# A nanobody against a pentacotripeptide-repeat surface

A protein surface that mixes hydrocarbon with charge sets a binder two tasks: to cover the nonpolar patches, and to compensate any polar group it cuts off from water. The site considered here is such a surface, formed by helices and a loop in the pentacotripeptide-repeat region of a PRORP domain-containing protein from commelinids. The binder is a 118-residue nanobody. All structures and binding outcomes below are computed, not measured.

Target sequence: MEKAGQEVDVHTYGVLVRALCMEGNMKDARKLFHSMGEKGVKPSNVIYDMMIYGYGRERSSYKALKLIMEMRQKNLVPNSASYGLTIRVLCKDDKCQEAEALLDDMVRAGLQTSESICQALLDAKARLRGSTDVSFV

Starting nanobody: EVQLVESGGGLVQAGGSLRLSCAASGSGSLGFFMRWYRQAPGKQRELVASITSSGNTNYVDSVKGRFTISRDNAENTLYLQMNSLKPEDTAVYYCWDLKLYGDSGSYWGQGTQVTVSS

A model of the two together, with the target as the first chain:
Amino acid sequence: MEKAGQEVDVHTYGVLVRALCMEGNMKDARKLFHSMGEKGVKPSNVIYDMMIYGYGRERSSYKALKLIMEMRQKNLVPNSASYGLTIRVLCKDDKCQEAEALLDDMVRAGLQTSESICQALLDAKARLRGSTDVSFV
Amino acid sequence: EVQLVESGGGLVQAGGSLRLSCAASGSGSLGFFMRWYRQAPGKQRELVASITSSGNTNYVDSVKGRFTISRDNAENTLYLQMNSLKPEDTAVYYCWDLKLYGDSGSYWGQGTQVTVSS
């Protein structure tokens, strides 16, 4: 990243954000992502999808969801992998209502849903029923 | 027990229209996410259209602008309005329901035959 007398473009932010997300350093990735906004550099779809991937990998389901909601408010559409990862992590966190709403948004955005996303929702519902059934304890 | 029963299929000339229905019976209301599929002779079953409980829809390109998926939650019925039918639309049409509450699971109907003659 160049310092004195030169603006950092969205491509350079993308390379740096990608590197931080790939190594799992989401603290620094988030700081860099927020600094884009302070510098007036609009994040691209690629940068958003990288951040969502990083949050999904660390199981920060609500942070990933928040970024998808932010993208949609800005009329950007996450890729299918971002939706799928976030839905699956929400399901693993027993946030089934949020996962259902996100699948609904995925359909509204014109994206096809995979059978694996549907199965993740079913698996989460099965876990929740098993978890609330005290007859086995 | 959840059962899905398709109806409204039949023989129609090319350019004609049909309206398919899929009624949920037993203890079931329509599920969270529903689809129509079709299977032509000697071919694999393919997706046609999808609809969520909030009414958001999606279509495959080959039917877009000709077919309309809709649901009536009060009547527990899924519909497929098929306009401008072509011989290549000839297939058995199946409804599919993803239920997340009550008797959760994915459920298939038995199918209804649609035949489009030239």
């Amino acid at each position: 990243m160049e310092k004195a007398g030169q603006e950092v473009d969205v491509h350079t932010y993308g390379v740096l954000v990608r590197a931080l997300c790939m190594e799992g350093n989401m603290k620094d990735a988030r700081k860099l992502f927020h600094s884009m906004g302070e510098k007036g550099v609009k994040p691209s779809n690629v940068i958003y999808d990288m951040m969502i991937y990083g949050y999904g990998r660390e199981r920060s389901s609500y942070k990933a969801l928040k970024l998808i909601m932010e993208m949609r408010q800005k009329n950007l559409v996450p890729n299918s992998a971002s939706y799928g990862l976030t839905i699956r992590v929400l399901c693993k966190d027993d946030k089934c209502q949020e996962a259902e709403a996100l699948l609904d948004d995925m359909v509204r955005a014109g994206l096809q849903t995979s059978e694996s996303i549907c199965q993740a929702l079913l698996d989460a519902k099965a876990r929740l029923r098993g978890s609330t059934d005290v007859s086995f304890v | 027990e959840v059962q899905l029963v398709e109806s409204g299929g039949g023989l129609v000339q090319a350019g004609g229209s049909l309206r398919l229905s899929c009624a949920a019976s037993g203890s079931g209301s329509l599920g969270f996410f529903m689809r129509w599929y079709r299977q032509a002779p000697g071919k694999q079953r393919e997706l046609v259209a999808s609809i969520t409980s909030s009414g958001n829809t999606n279509y495959v390109d080959s039917v877009k602008g000709r077919f309309t998926i809709s649901r009536d939650n009060a009547e527990n019925t899924l519909y497929l309005q098929m306009n401008s039918l072509k011989p290549e639309d000839t297939a058995v049409y199946y409804c599919w329901d993803l239920k997340l509450y009550g008797d959760s699971g994915s459920y298939w109907g038995q199918g209804t035959q649609v035949t489009v003659s030239s």

Residues are numbered sequentially along each chain, without an antibody numbering scheme. Every substitution is in the nanobody, and each mutant is made from, and compared with, the running best.

In the starting model, the nanobody's CDR1 lies against target Glu100, Leu103, Val107, Thr113 and Cys118. CDR2 runs from target Asp104 to the loop at Gly110–Gln112, while CDR3 reaches Glu100 and the helical stretch from Cys118 to Arg129.

## The helical face and the adjoining loop

The first mutant combines F33L in CDR1 with S54R in CDR2 and is predicted to bind more tightly. Phe33 rests on target Leu103, Val107, Thr113 and Cys118, which the smaller leucine only grazes. Arg54 replaces serine's hydrogen bond to target Asp104 with a salt bridge and side-chain contact. Charge pairing is a plausible source of the gain, but neither substitution is tested alone. Both enter the running best.

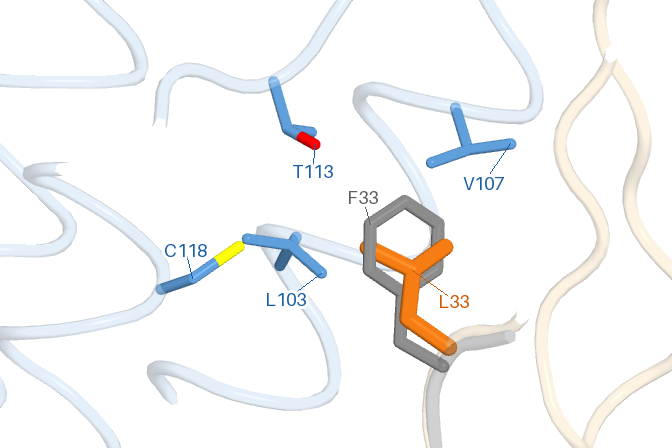
F33L beside target Leu103, Val107, Thr113 and Cys118, with the old side chain in gray, the new one in orange and target residues in blue. Here and below, any dashes link polar atoms that lie close in one sampled model; a bond that most other predictions lack is treated as absent in the text.

With N56F in CDR2 and L100F in CDR3, computed binding falls sharply. In the running best, Asn56 hydrogen-bonds to target Asp104 and touches Arg108, while Leu100 meets target Glu100, Leu121 and Lys125. The mutant cannot be placed reliably, so a lost hydrogen bond and added bulk are only possible explanations.

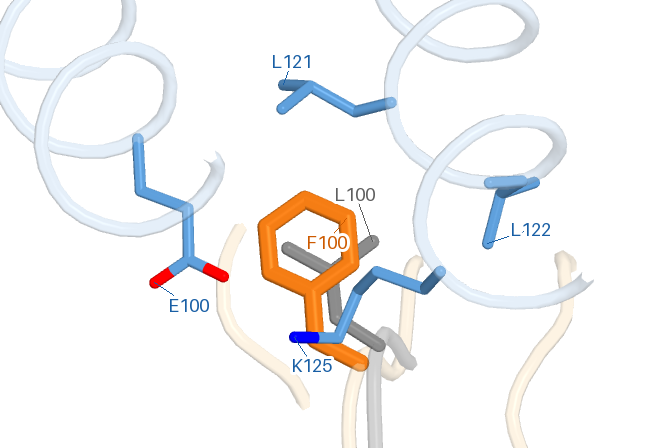
L100F near target Glu100, Leu121, Leu122 and Lys125.

R35K in CDR1 is expected to give a stronger binder and is carried forward. Lysine, like arginine, hydrogen-bonds to the backbone and side chain of target Thr113. Both offer a donor on a long, flexible arm, and the unchanged contacts do not explain the gain.

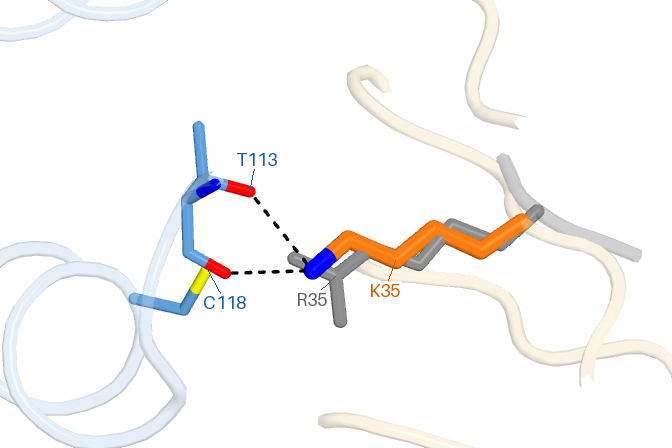
R35K near target Thr113 and Cys118.

Pairing L100F with S104G in CDR3 is strongly disfavored by the calculation. Phe100 keeps leucine's contacts with target Glu100 and Lys125, extends to Leu121 and Leu122, and forms a backbone hydrogen bond to Arg129. Gly104 gives up serine's faint contact with Arg129, and nanobody Tyr101 stops resting against target Glu100. The ring may displace its neighbor, or glycine may loosen the loop.

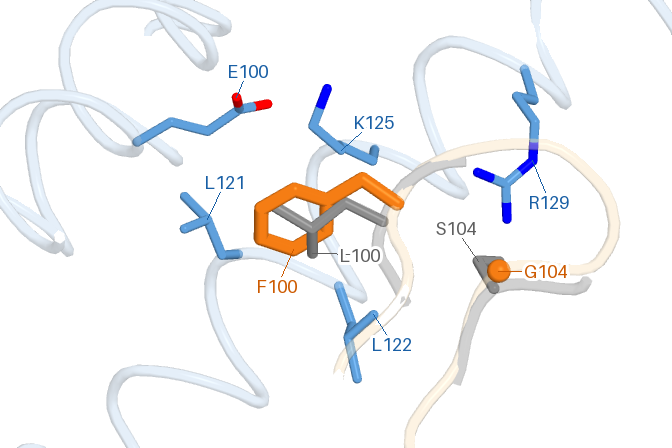
L100F and S104G with target Glu100, Leu121, Leu122, Lys125 and Arg129.

Computed binding goes up with N58V in CDR2, which joins the running best. Valine gives up asparagine's hydrogen bond to the backbone of target Leu111, keeps the contacts with Val107 and Gly110, and adds Gln112. Neighboring nanobody Tyr59 gains a backbone hydrogen bond to Gln112. A small nonpolar side chain probably suits this spot because it covers Val107 without having to strip water from an amide.

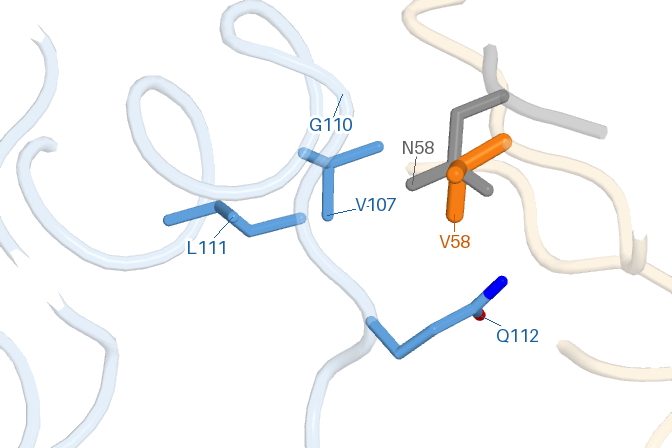
N58V against target Val107, Gly110, Leu111 and Gln112.

The CDR1 mutant carrying L33Y and K35H is predicted to bind far more weakly. No dependable complex emerges to compare with Leu33's light contacts and Lys35's hydrogen bonds to target Thr113. Histidine may be too short to reach that threonine, and tyrosine may crowd the patch beside it.

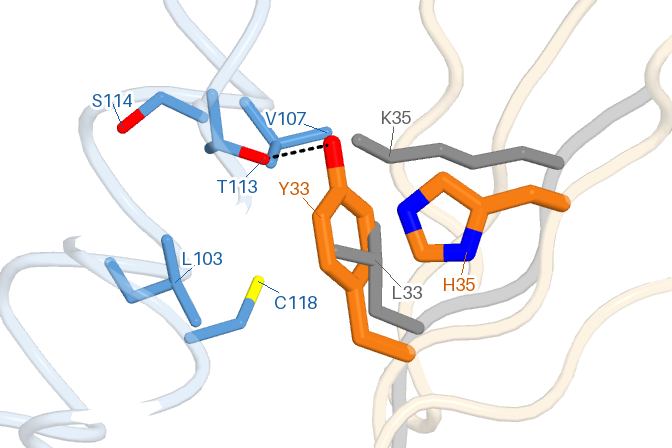
L33Y and K35H near target Leu103, Val107, Thr113, Ser114 and Cys118.

## The Asp104 and Gln112 flanks

F32Y in CDR1 is expected to be a weaker binder. Tyrosine retains phenylalanine's contacts with target Glu100 and Leu103 and adds hydrogen bonding to the backbone at Glu100 and Asp104. Helical backbone groups usually have partners already, so the new bonding may not repay the cost of removing the hydroxyl from water.

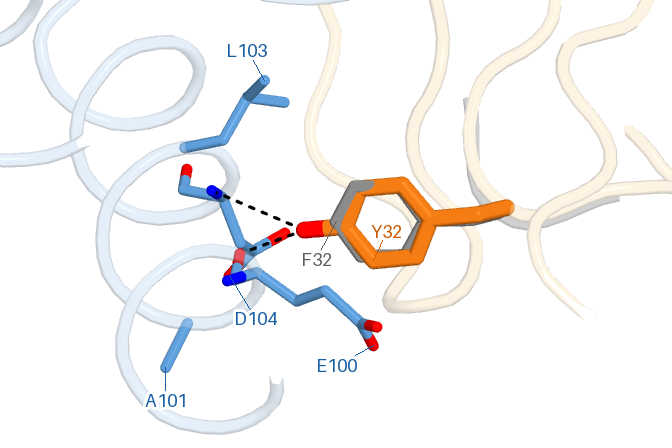
F32Y beside target Glu100, Ala101, Leu103 and Asp104.

Y59D in CDR2 leaves computed binding essentially unchanged and is not adopted. Tyr59's backbone hydrogen bond to target Gln112 fades to a glancing contact with aspartate. That bond therefore seems to contribute little, and is unlikely to explain the earlier gain from N58V.

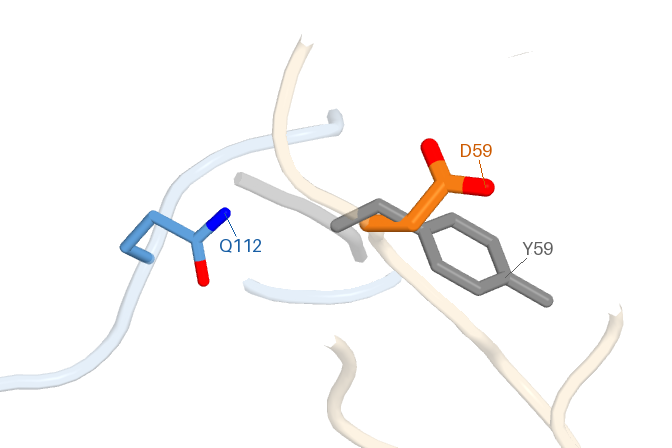
Y59D near target Gln112.

The calculation heavily disfavors R54Y. Arg54 lies against target Asp104 in the running best, although the salt bridge is no longer evident, and the tyrosine mutant has no trustworthy placement. A rigid, neutral ring is probably a poor replacement for a flexible cation beside a carboxylate.

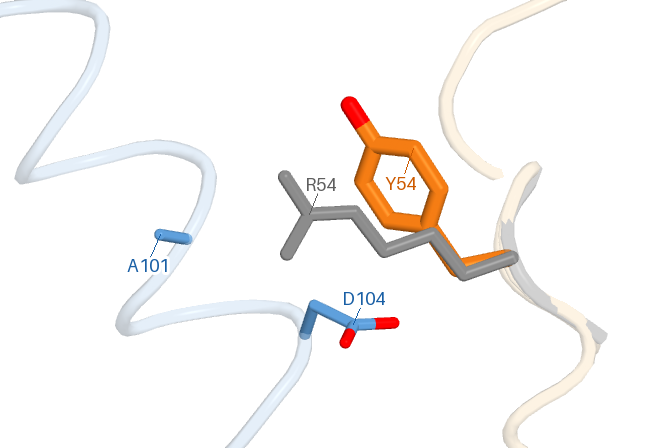
R54Y, laid onto the earlier design's pose, near target Ala101 and Asp104.

With Y59N, predicted binding stays about level, and the running best is retained. Asparagine preserves the backbone hydrogen bond to target Gln112. Since tyrosine, aspartate and asparagine fare alike, the side chain here appears to matter little.

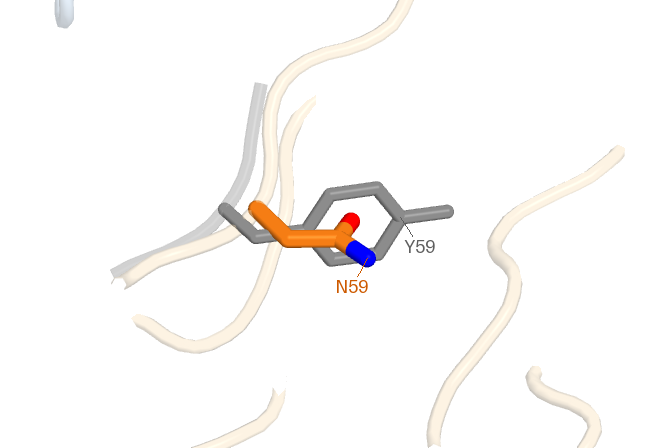
Y59N, with no target residue close enough to be drawn.

F32K together with S50R makes computed binding drop steeply. Phe32 normally covers target Glu100 and Leu103, whereas Ser50 in CDR2 has no consistent target contact. The mutant's position is too uncertain to interpret, though losing the ring or accommodating a long, charged arginine could each be costly.

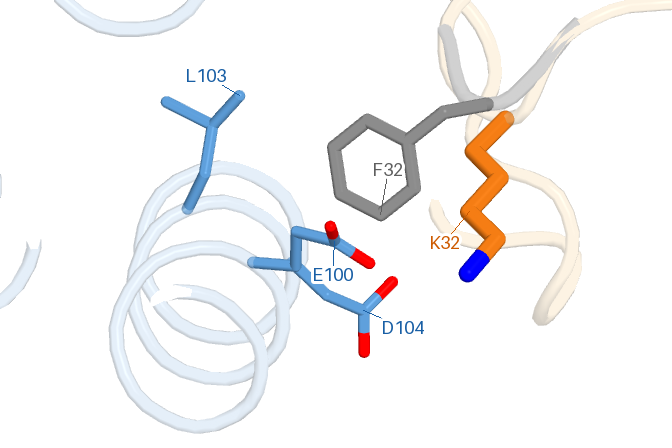
F32K, laid onto the earlier design's pose, near target Glu100, Leu103 and Asp104.

The mutant with V58N and the CDR3 substitution L98M is expected to be a much weaker binder. Asn58 recovers its hydrogen bond to the backbone of target Leu111 but loses Gln112. Met98 keeps leucine's contact with target Cys118 and trades Leu122 for Leu103 and Leu121.

The nanobody also shifts: its Phe32 and Asn56 settle against target Asp104, and its Leu33 against Thr113. Meanwhile its Tyr59 loses the bond to Gln112, its Leu100 leaves target Glu100, and its Tyr101 no longer hydrogen-bonds to that glutamate. Undoing N58V probably accounts for part of the loss, and methionine may contribute by reseating CDR3.

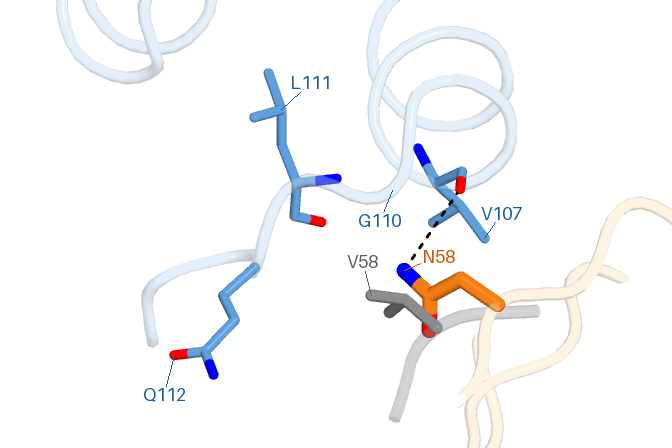
V58N beside target Val107, Gly110, Leu111 and Gln112.

R54W is predicted to bind much more weakly. Arginine's contact with target Asp104 is exchanged for a complex that cannot be modelled with confidence. As with tyrosine, the result suggests that aromatic bulk suits this acidic spot poorly.

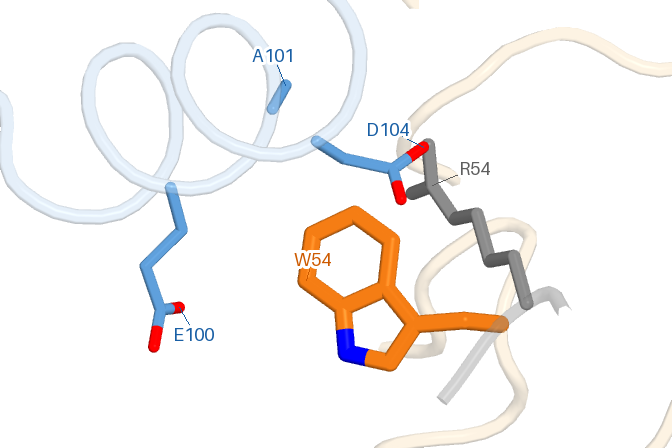
R54W near target Glu100, Ala101 and Asp104.

## Around Leu103 and Val107

L33V sends computed binding far down. Leu33 lightly touches target Leu103, Thr113 and Cys118, but the mutant adopts a different pose, with Val33 against target Glu98. Valine is shorter and branches closer to the backbone, so it may fail to support the original arrangement. Leucine's contacts, although light, evidently understate the importance of this position.

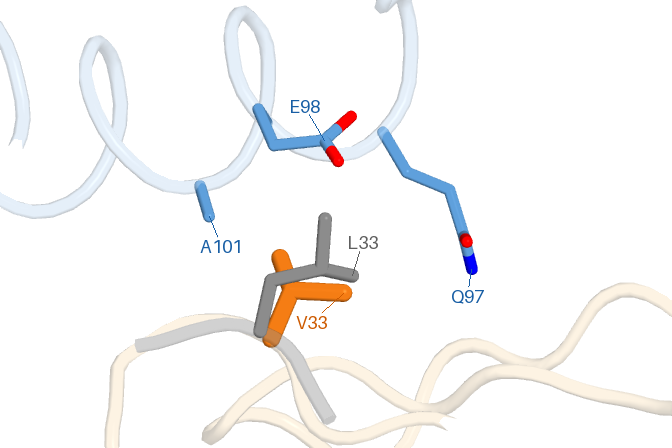
L33V, with the old binder laid onto the new pose, near target Gln97, Glu98 and Ala101.

N56V is strongly disfavored by the calculation. Asn56 hydrogen-bonds to target Asp104 and lies against Arg108, while the valine mutant yields no reliable pose. Valine's side chain cannot donate that bond, which may leave the carboxylate poorly satisfied. The same exchange that is favored at position 58 is thus disfavored here, between charged neighbors.

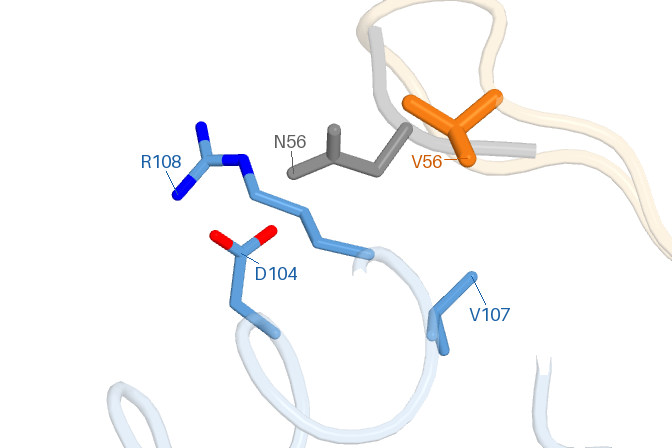
N56V near target Asp104, Val107 and Arg108.

On its own, L33Y is expected to give a weaker binder. Where leucine makes only light contact, tyrosine sits firmly on target Leu103, Val107, Thr113 and Cys118 and hydrogen-bonds to Thr113. More contact does not help, perhaps because the ring is a tight fit or its hydroxyl is costly to bury. The loss is milder than with K35H present, which suggests that histidine carries a penalty of its own.

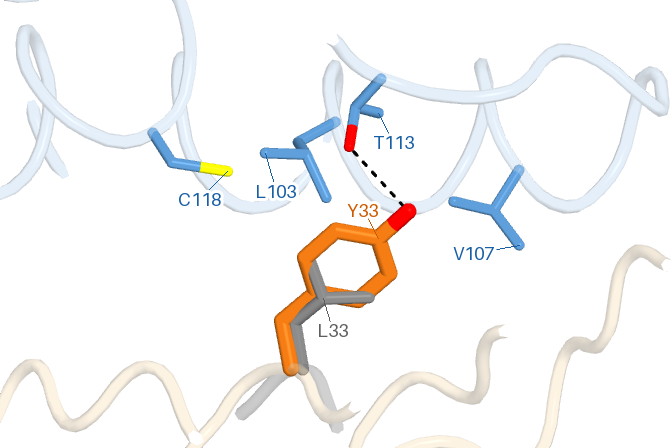
L33Y against target Leu103, Val107, Thr113 and Cys118.

Combining F32L with R54G lowers computed binding greatly. The substitutions remove the ring lying on target Glu100 and Leu103 and the side chain lying on Asp104. No credible placement results, and the loss cannot be apportioned between them.

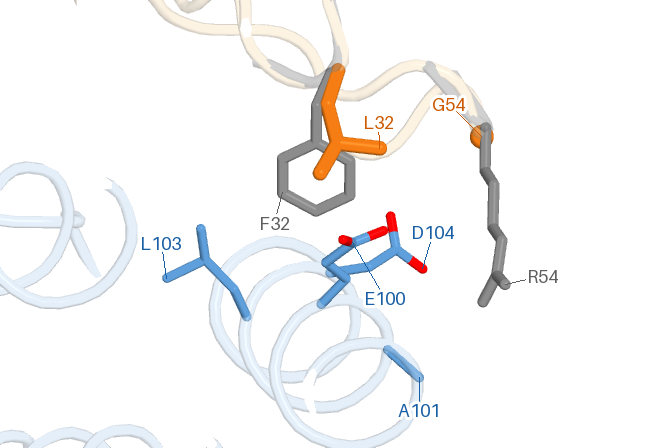
F32L and R54G, laid onto the earlier design's pose, near target Glu100, Ala101, Leu103 and Asp104.

## What this target asks of a binder

The best design overall carries F33L, R35K, S54R and N58V. It is predicted to bind far more tightly than the starting nanobody, and its interface is modelled with confidence.

Final nanobody: EVQLVESGGGLVQAGGSLRLSCAASGSGSLGFLMKWYRQAPGKQRELVASITSRGNTVYVDSVKGRFTISRDNAENTLYLQMNSLKPEDTAVYYCWDLKLYGDSGSYWGQGTQVTVSS

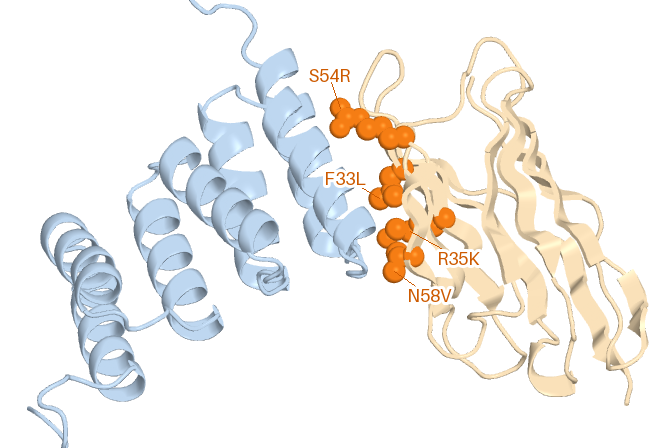
The final complex, with the target in pale blue, the nanobody in pale orange and side chains that differ from the start as orange spheres.

Over target Leu103 and Val107, the predictions favor nonpolar side chains of particular sizes: phenylalanine at nanobody position 32, leucine at 33 and valine at 58. Around target Asp104 they favor polar partners, namely the hydrogen-bonding Thr52 and Asn56 and the positively charged Arg54. At nanobody position 35, lysine is the preferred donor to target Thr113.

CDR3 completes the modelled interface. Its Trp96, Leu98 and Leu100 cover target Cys118, Leu121 and Leu122, while its Tyr101 and Ser104 hydrogen-bond to target Glu100 and Arg129, respectively. Substitutions in this loop occur only in paired mutants, all disfavored, so its individual requirements remain uncertain. Framework Leu47 touches target Gln112, and nanobody position 59 tolerates each side chain tried.

The predictions argue against aromatic rings at nanobody position 54, valine at 33 or 56, and tyrosine at 32 or 33. They favor side chains matched to the local size and polarity of the target, even where an alternative offers more contact or extra hydrogen bonds.